The target is a plasmid stabilization system protein from Bacteroidota.

Target sequence: MKVLFLPEIRAYFEELSLILYEKEYFGFFEDAYRYADDLFAEIEKDLPNKSKKPAPEYFEKYGKGMHYTSFKRNKNTTWYVFFNSYRQDQEMFYLVRFLSNNHRIGKYL

Starting minibinder sequence: QEDDLRFEVLRAELHELIRAGDPEGFSRIFERFRAVAPKVDPSLQPIYEEFTAERRDFLARNQ

Computed backbone of the complex, before any changes:
Amino acid sequence: MKVLFLPEIRAYFEELSLILYEKEYFGFFEDAYRYADDLFAEIEKDLPNKSKKPAPEYFEKYGKGMHYTSFKRNKNTTWYVFFNSYRQDQEMFYLVRFLSNNHRIGKYL
Amino acid sequence: QEDDLRFEVLRAELHELIRAGDPEGFSRIFERFRAVAPKVDPSLQPIYEEFTAERRDFLARNQ
Repeated sequence: MKVLFLPEIRAYFEELSLILYEKEYFGFFEDAYRYADDLFAEIEKDLPNKSKKPAPEYFEKYGKGMHYTSFKRNKNTTWYVFFNSYRQDQEMFYLVRFLSNNHRIGKYL
Repeated sequence: QEDDLRFEVLRAELHELIRAGDPEGFSRIFERFRAVAPKVDPSLQPIYEEFTAERRDFLARNQ
């Protein structure tokens, strides 16, 4: 099984630590970096085994036929990851096309 | 459609091979990418064209 990210999403993760630090979610850049790195690693590791739900119609603008799952980071923040599943040559691929957190998109779920 | 999804999966794989600095793996996967490109929705063709330019730069950097 393999978890892949659209290049745009991969780039977002590479910038996420800076974004979180600049918005003052963390006082030290190293903590923002660890948060972003841990989130990426957890998604890559665990997505294949997560409970998956069909994505609401609102999210079809990011991709047709997607499913989503959640990654809880703490009591206040949950990240939702939206993806397609694709099988090729006996291997299952999960292509992450969109992600956001409950504060931004929770009302659409 | 399935060809569109296969296109996007291959694009993501190719980007990972660029990040890894693996021109041999890139070339193998790019053949699959080229083969699917004529079959995808026309809205994806600009992405394919951009990627063929990126391929040229990557291979030049890695000889």

All structures and binding outcomes described here are predicted by computation, and none has been measured.

The first variant carries the binder replacements L5→Y and R6→L, both in helix 1. In the starting design, L5 rests against target N84 and Y86, and R6 also lies on Y86. This variant is predicted to bind less strongly than the start, which remains the running best. It has no reliable modelled pose, so the loss cannot be traced to either replacement.

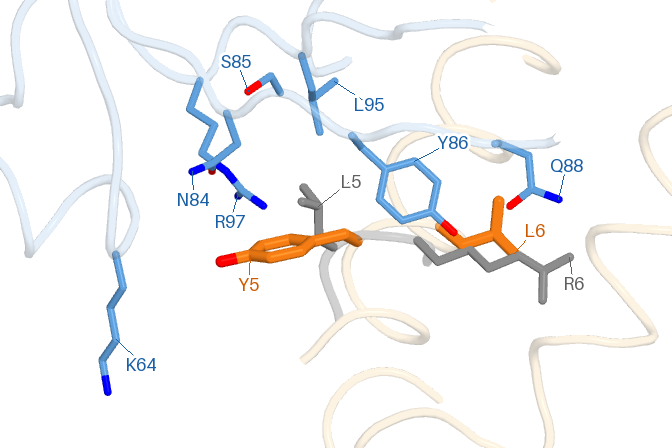
Binder L5→Y and R6→L near target N84, Y86 and Q88, with old side chains in gray, new ones in orange and target residues in blue. Here and below, any dashes link polar atoms that lie close in one sampled model; the text counts only contacts that most of the models share.

The next variant combines E2→V, L5→Y and E13→L. Binder E2 and L5 both touch target Y86, while binder E13 forms a salt bridge with target K2 and contacts L4 and F93. Relative to the running best, predicted binding deteriorates. The pose is again uncertain. The recurrence of L5→Y suggests that tyrosine may be too bulky here, although that replacement is never tested alone.

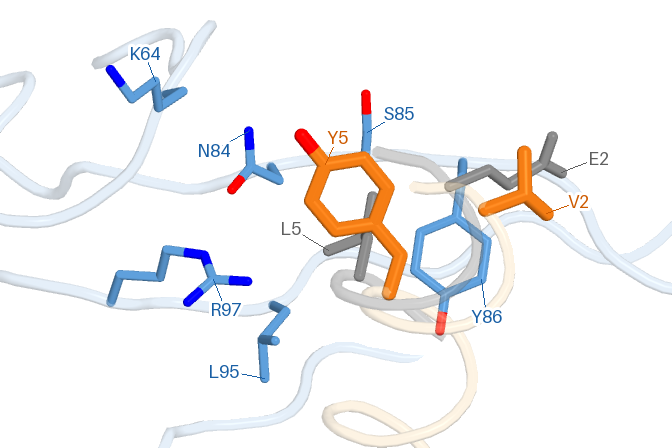
Binder L5→Y and E2→V near target K64, N84 and Y86.

E8→H changes a helix 1 glutamate that lies against target L6, and the accompanying F51→M changes a helix 3 residue with no steady target contact. The binder bearing both is predicted to engage the target more tightly than the running best does, and both are carried forward. H8 keeps the L6 contact, binder R6 gains a hydrogen bond to target Y86, and binder V9 loses touch with target F93. A largely neutral ring may suit the nonpolar L6 better than a carboxylate, but M51 could also contribute indirectly.

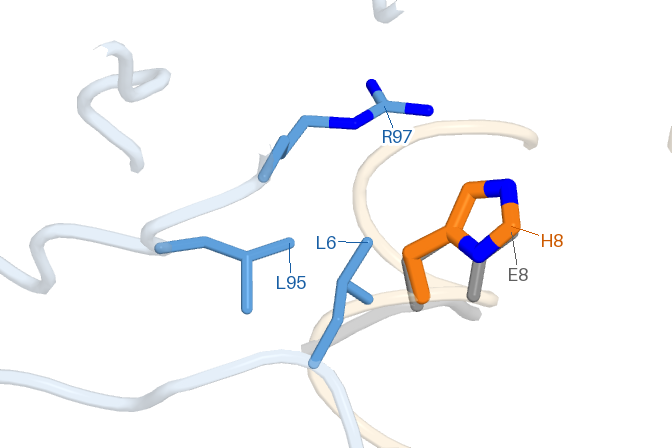
Binder E8→H beside target L6, L95 and R97.

E2→M, R11→F and R19→Q are made together. Binder E2 now has no persistent contact, R11 lies on target P7 and pairs with target E8, and R19 lies along target R10 and pairs with target E14. With these replacements in place, the binder is expected to bind much worse. M2 reaches target Y86 and F11 stays on P7, but both salt bridges disappear and Q19 only grazes R10. Losing these charge pairs, perhaps chiefly that of R19, may outweigh the added packing.

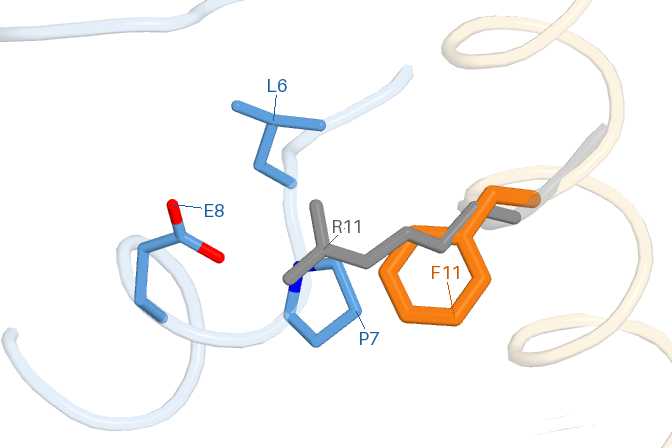
Binder R11→F beside target L6, P7 and E8.

Another variant joins V9→F, R19→A and R32→A. Binder V9 sits against target Y86 and L95, R19 bridges to target E14, and R32 in helix 2 brushes target Q88. After these replacements, the predicted affinity is far lower. F9 spreads across target N84 to Y86 and F93 to L95, while neither alanine holds a contact. The ring may crowd the target's strands, or the missing R19 salt bridge may dominate; the variant does not separate these possibilities.

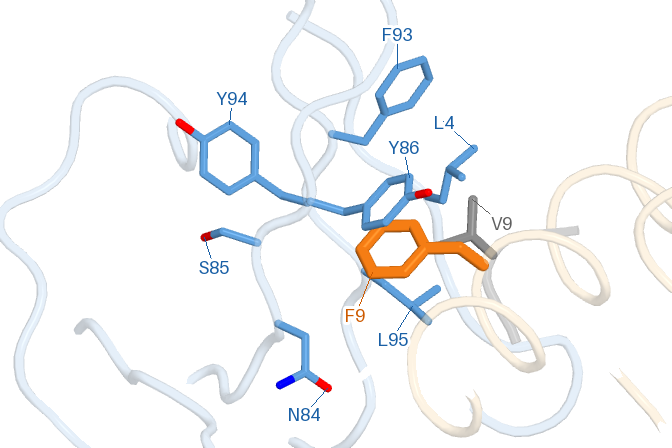
Binder V9→F among target N84, Y86, F93 and L95.

E13→L is next made alone, at a helix 1 glutamate that contacts only target L4 in the running best. The replacement can be regarded as a predicted upgrade to binding, and it joins the running best. L13 rests on the same L4, so the gain probably comes from matching a nonpolar strand residue with a nonpolar partner. Its earlier pairing with E2→V and L5→Y may have concealed this benefit.

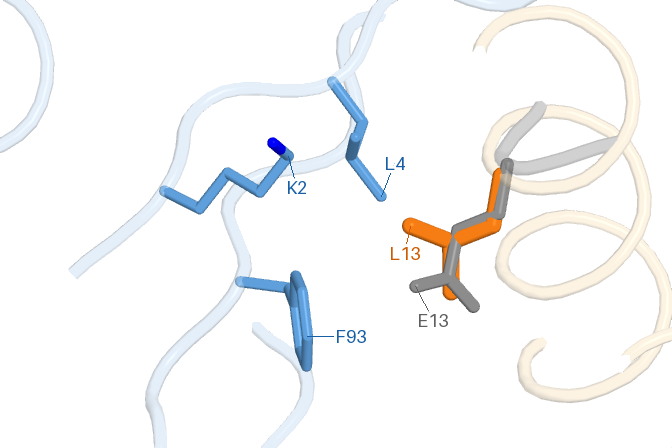
Binder E13→L beside target K2, L4 and F93.

The following variant carries Q1→W, H8→Y and R32→S. Binder Q1, at the chain's start, touches target K64, H8 touches target L6, and R32 now pairs with target D89. In the model, this variant binds less strongly. W1 and S32 make no lasting contact, Y8 lies on target R97 instead of L6, and binder R11 loses its salt bridge to target E8. Any of these lost contacts could contribute.

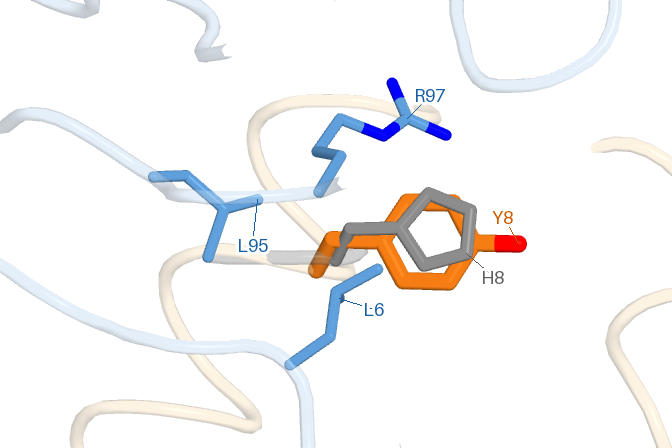
Binder H8→Y near target L6, L95 and R97.

E16→D shortens a helix 1 side chain that forms a salt bridge with target K2. Computed binding persists essentially unchanged, and the running best keeps E16. D16 pairs with target R10 instead. With basic partners nearby, this position appears to accept either length of acidic side chain.

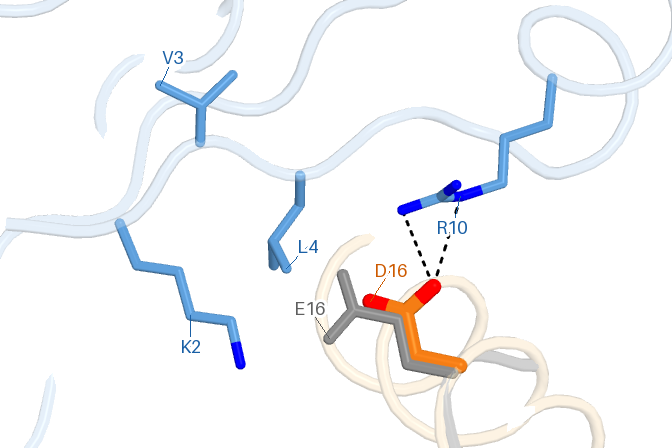
Binder E16→D near target K2, L4 and R10.

R11→Y and H15→D alter helix 1 residues that both lie on target P7, with R11 also pairing with target E8. The binder bearing them is predicted to engage the target far less tightly than the running best does. No dependable pose emerges, so contacts cannot explain the decline.

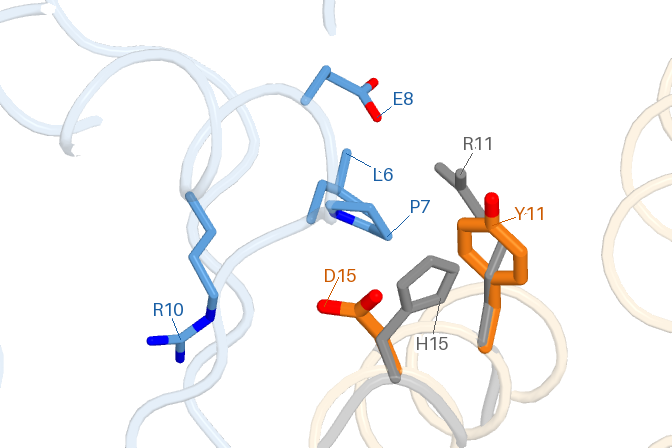
Binder R11→Y and H15→D around target P7, E8 and R10.

R6→Q, H8→V and R11→I change binder residues that rest on target Y86, L6 and P7, respectively, and R11 also bridges to target E8. With these in place, the modelled binder binds much worse. It adopts a different pose, with V8 on target Y86 and F93, I11 on target L4, and Q6 lacking a steady partner. The new branched, nonpolar side chains may encourage a poorer placement of the helix, though no single replacement can be blamed.

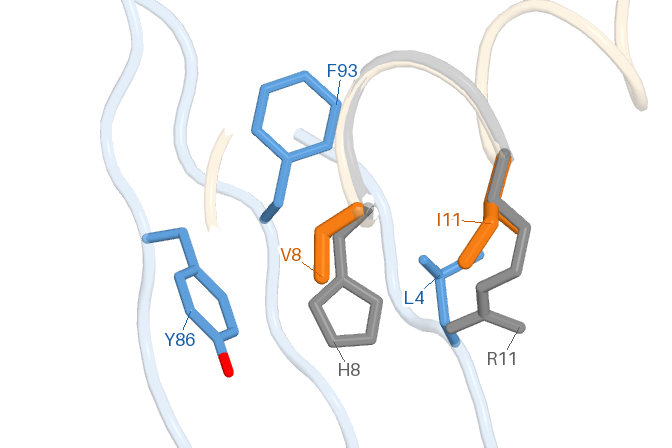
Binder H8→V and R11→I near target L4, Y86 and F93, with the old binder laid onto the new pose.

V9→A trims the binder valine that sits against target Y86 and L95. After this replacement, the computed affinity is far lower. A9 still touches Y86 but no longer reaches L95, while binder R6 and A12 lose their contacts with target Y86 and L4, respectively. Valine probably supplies just enough bulk to seat this stretch of helix on the target's strands.

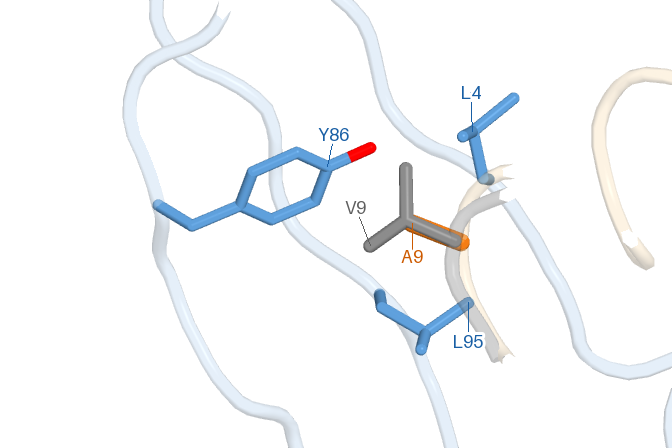
Binder V9→A beside target L4, Y86 and L95.

E16→K reverses the charge of the binder residue paired with target K2. It amounts to a large predicted downgrade to binding. K16 forms no salt bridge and only skims target L4. Since aspartate is tolerated here, the likely explanation is that target K2 and R10 favor a negative charge and repel a positive one.

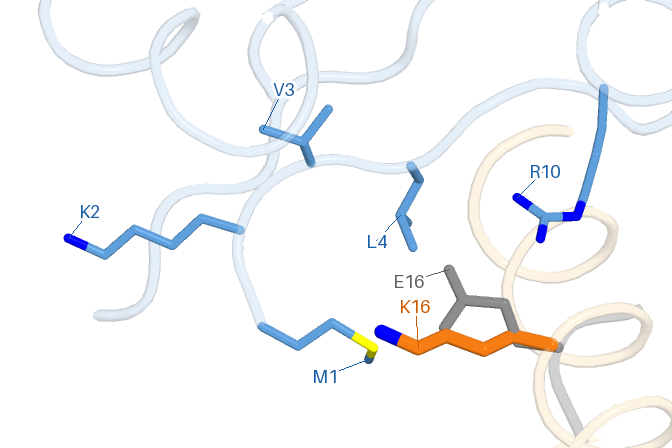
Binder E16→K near target K2, L4 and R10.

R6→E, H15→D and E50→K are introduced together. Binder R6 lies on target Y86 and H15 on target P7, whereas E50 in helix 3 has no regular target partner. The variant is predicted to bind more strongly and becomes the running best. E6 and D15 keep the same partners, and K50 remains without one. Binder R32 loses its salt bridge to target D89, and binder E16 comes near the like-charged target E44. These contacts do not explain the gain, and no one replacement can be credited.

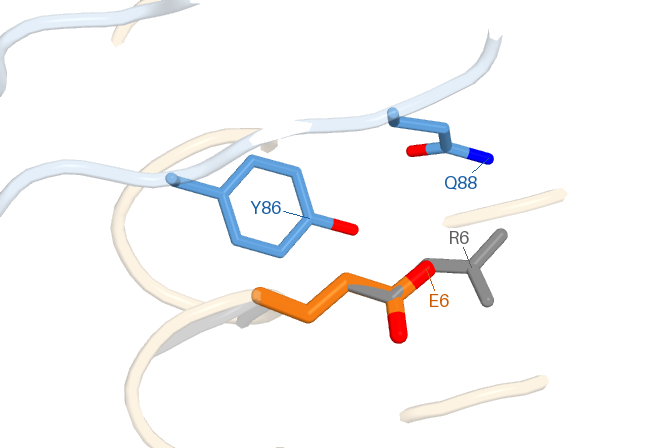
Binder R6→E beside target Y86 and Q88.

V9→I and A12→D change residues one turn apart in helix 1, where binder V9 meets target Y86 and L95, and A12 meets target L4. Relative to the running best, predicted binding deteriorates sharply. The model cannot place this variant reliably. A charged aspartate may be poorly accommodated against the nonpolar L4, but the extra bulk of isoleucine could also matter.

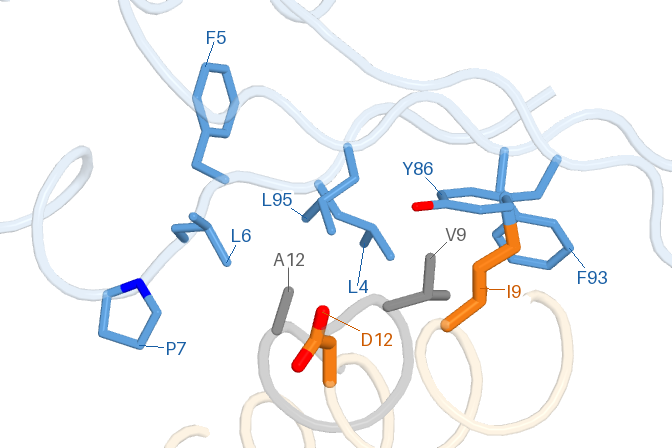
Binder V9→I and A12→D near target L4, Y86 and L95.

R11→Y is now made alone, at the arginine that contacts target P7 and pairs with target E8. The binder bearing it is expected to engage the target about as tightly as the running best does, so R11 stays. Y11 preserves the P7 contact without the salt bridge, suggesting that this charge pair is dispensable here. Y11 and D15 fare poorly together in the earlier variant lacking E6 and K50, so their effect seems to depend on the surrounding sequence.

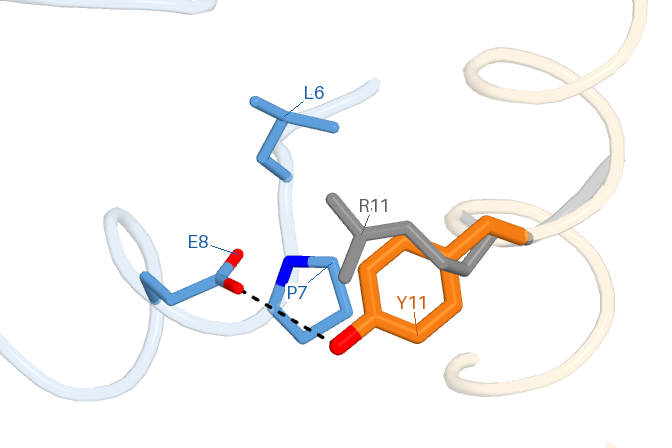
Binder R11→Y beside target L6, P7 and E8.

H8→K, L17→Y and E31→A are combined next. Binder H8 lies against target L6, while neither L17 in helix 1 nor E31 in helix 2 consistently touches the target. With these in place, the binder is predicted to bind much worse. Its pose is unresolved. Repulsion between binder K8 and the nearby target R97 is one possibility, and disturbance of the binder's fold by the other replacements is another.

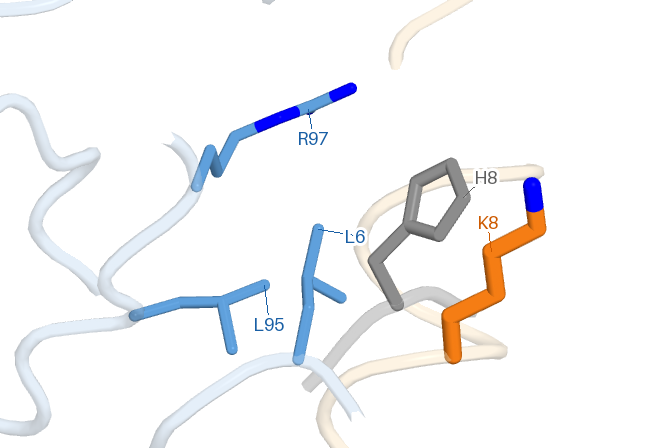
Binder H8→K near target L6, L95 and R97.

Another variant carries E2→D, H8→L and A53→R. Binder H8 touches target L6, whereas E2 in helix 1 and A53 in helix 3 have no lasting target partner. After these replacements, the computed affinity is about the same, and none is retained. D2 and R53 still lack regular contacts, L8 lightly brushes target L6, L95 and R97, and binder L13 gains a contact with target F93. That added packing may offset the looser contact at position 8.

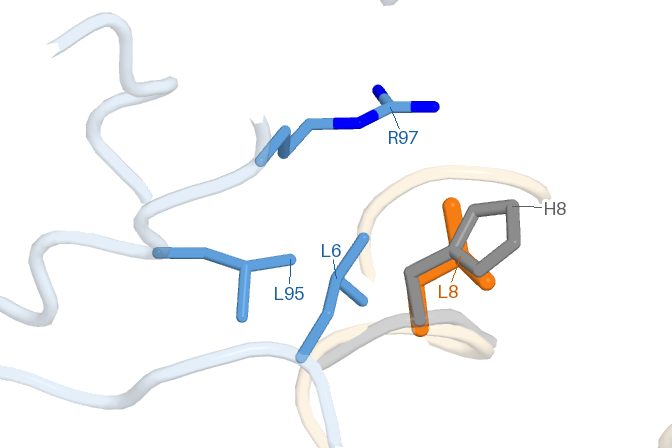
Binder H8→L near target L6, L95 and R97.

L13→K and D15→I alter the helix 1 residues resting on target L4 and P7, respectively. Together they are a predicted downgrade to binding. K13 keeps L4, reaches target F93 and forms a hydrogen bond with target Q88, I15 stays on P7, and binder R32 regains its salt bridge to target D89. These added contacts do not account for the decline. A charge beside the nonpolar L4 may be costly, consistent with the benefit of E13→L, although D15→I cannot be excluded.

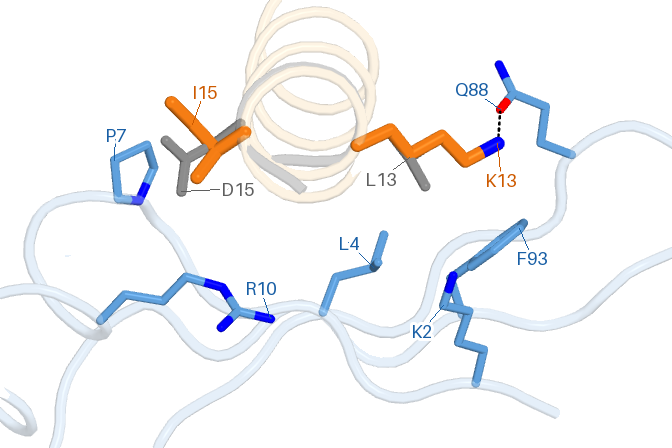
Binder L13→K and D15→I near target L4, P7, Q88 and F93.

The overall best design carries R6→E, E8→H, E13→L, H15→D, E50→K and F51→M. It is predicted to bind far better than the start, with a confidently modelled interface.

Final minibinder sequence: QEDDLEFHVLRALLDELIRAGDPEGFSRIFERFRAVAPKVDPSLQPIYEKMTAERRDFLARNQ

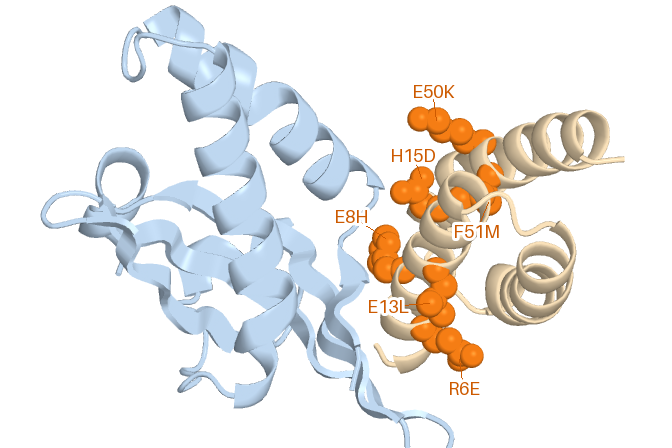
The whole final complex, with the target in pale blue, the binder in pale orange and side chains that differ from the start as orange spheres.

The predictions favor an interface carried by binder helix 1, with a nonpolar center of suitable size: V9 on target Y86 and L95, A12 and L13 on target L4, and L5 on target N84 and Y86. Around this center, they favor an acidic side chain at binder position 16 for target K2 and R10 and, less certainly, R19 for target E14. Histidine at position 8 suits target L6, with leucine apparently tolerated. E6 on target Y86 and D15 on target P7 are favored together with K50, and in that setting position 11 accepts arginine or tyrosine against P7.

The predictions most clearly disfavor alanine at binder position 9 and lysine at position 16. Combined variants also argue, more tentatively, for avoiding tyrosine at position 5, lysine at 8, larger side chains at 9, aspartate at 12, lysine at 13 and the removal of R19.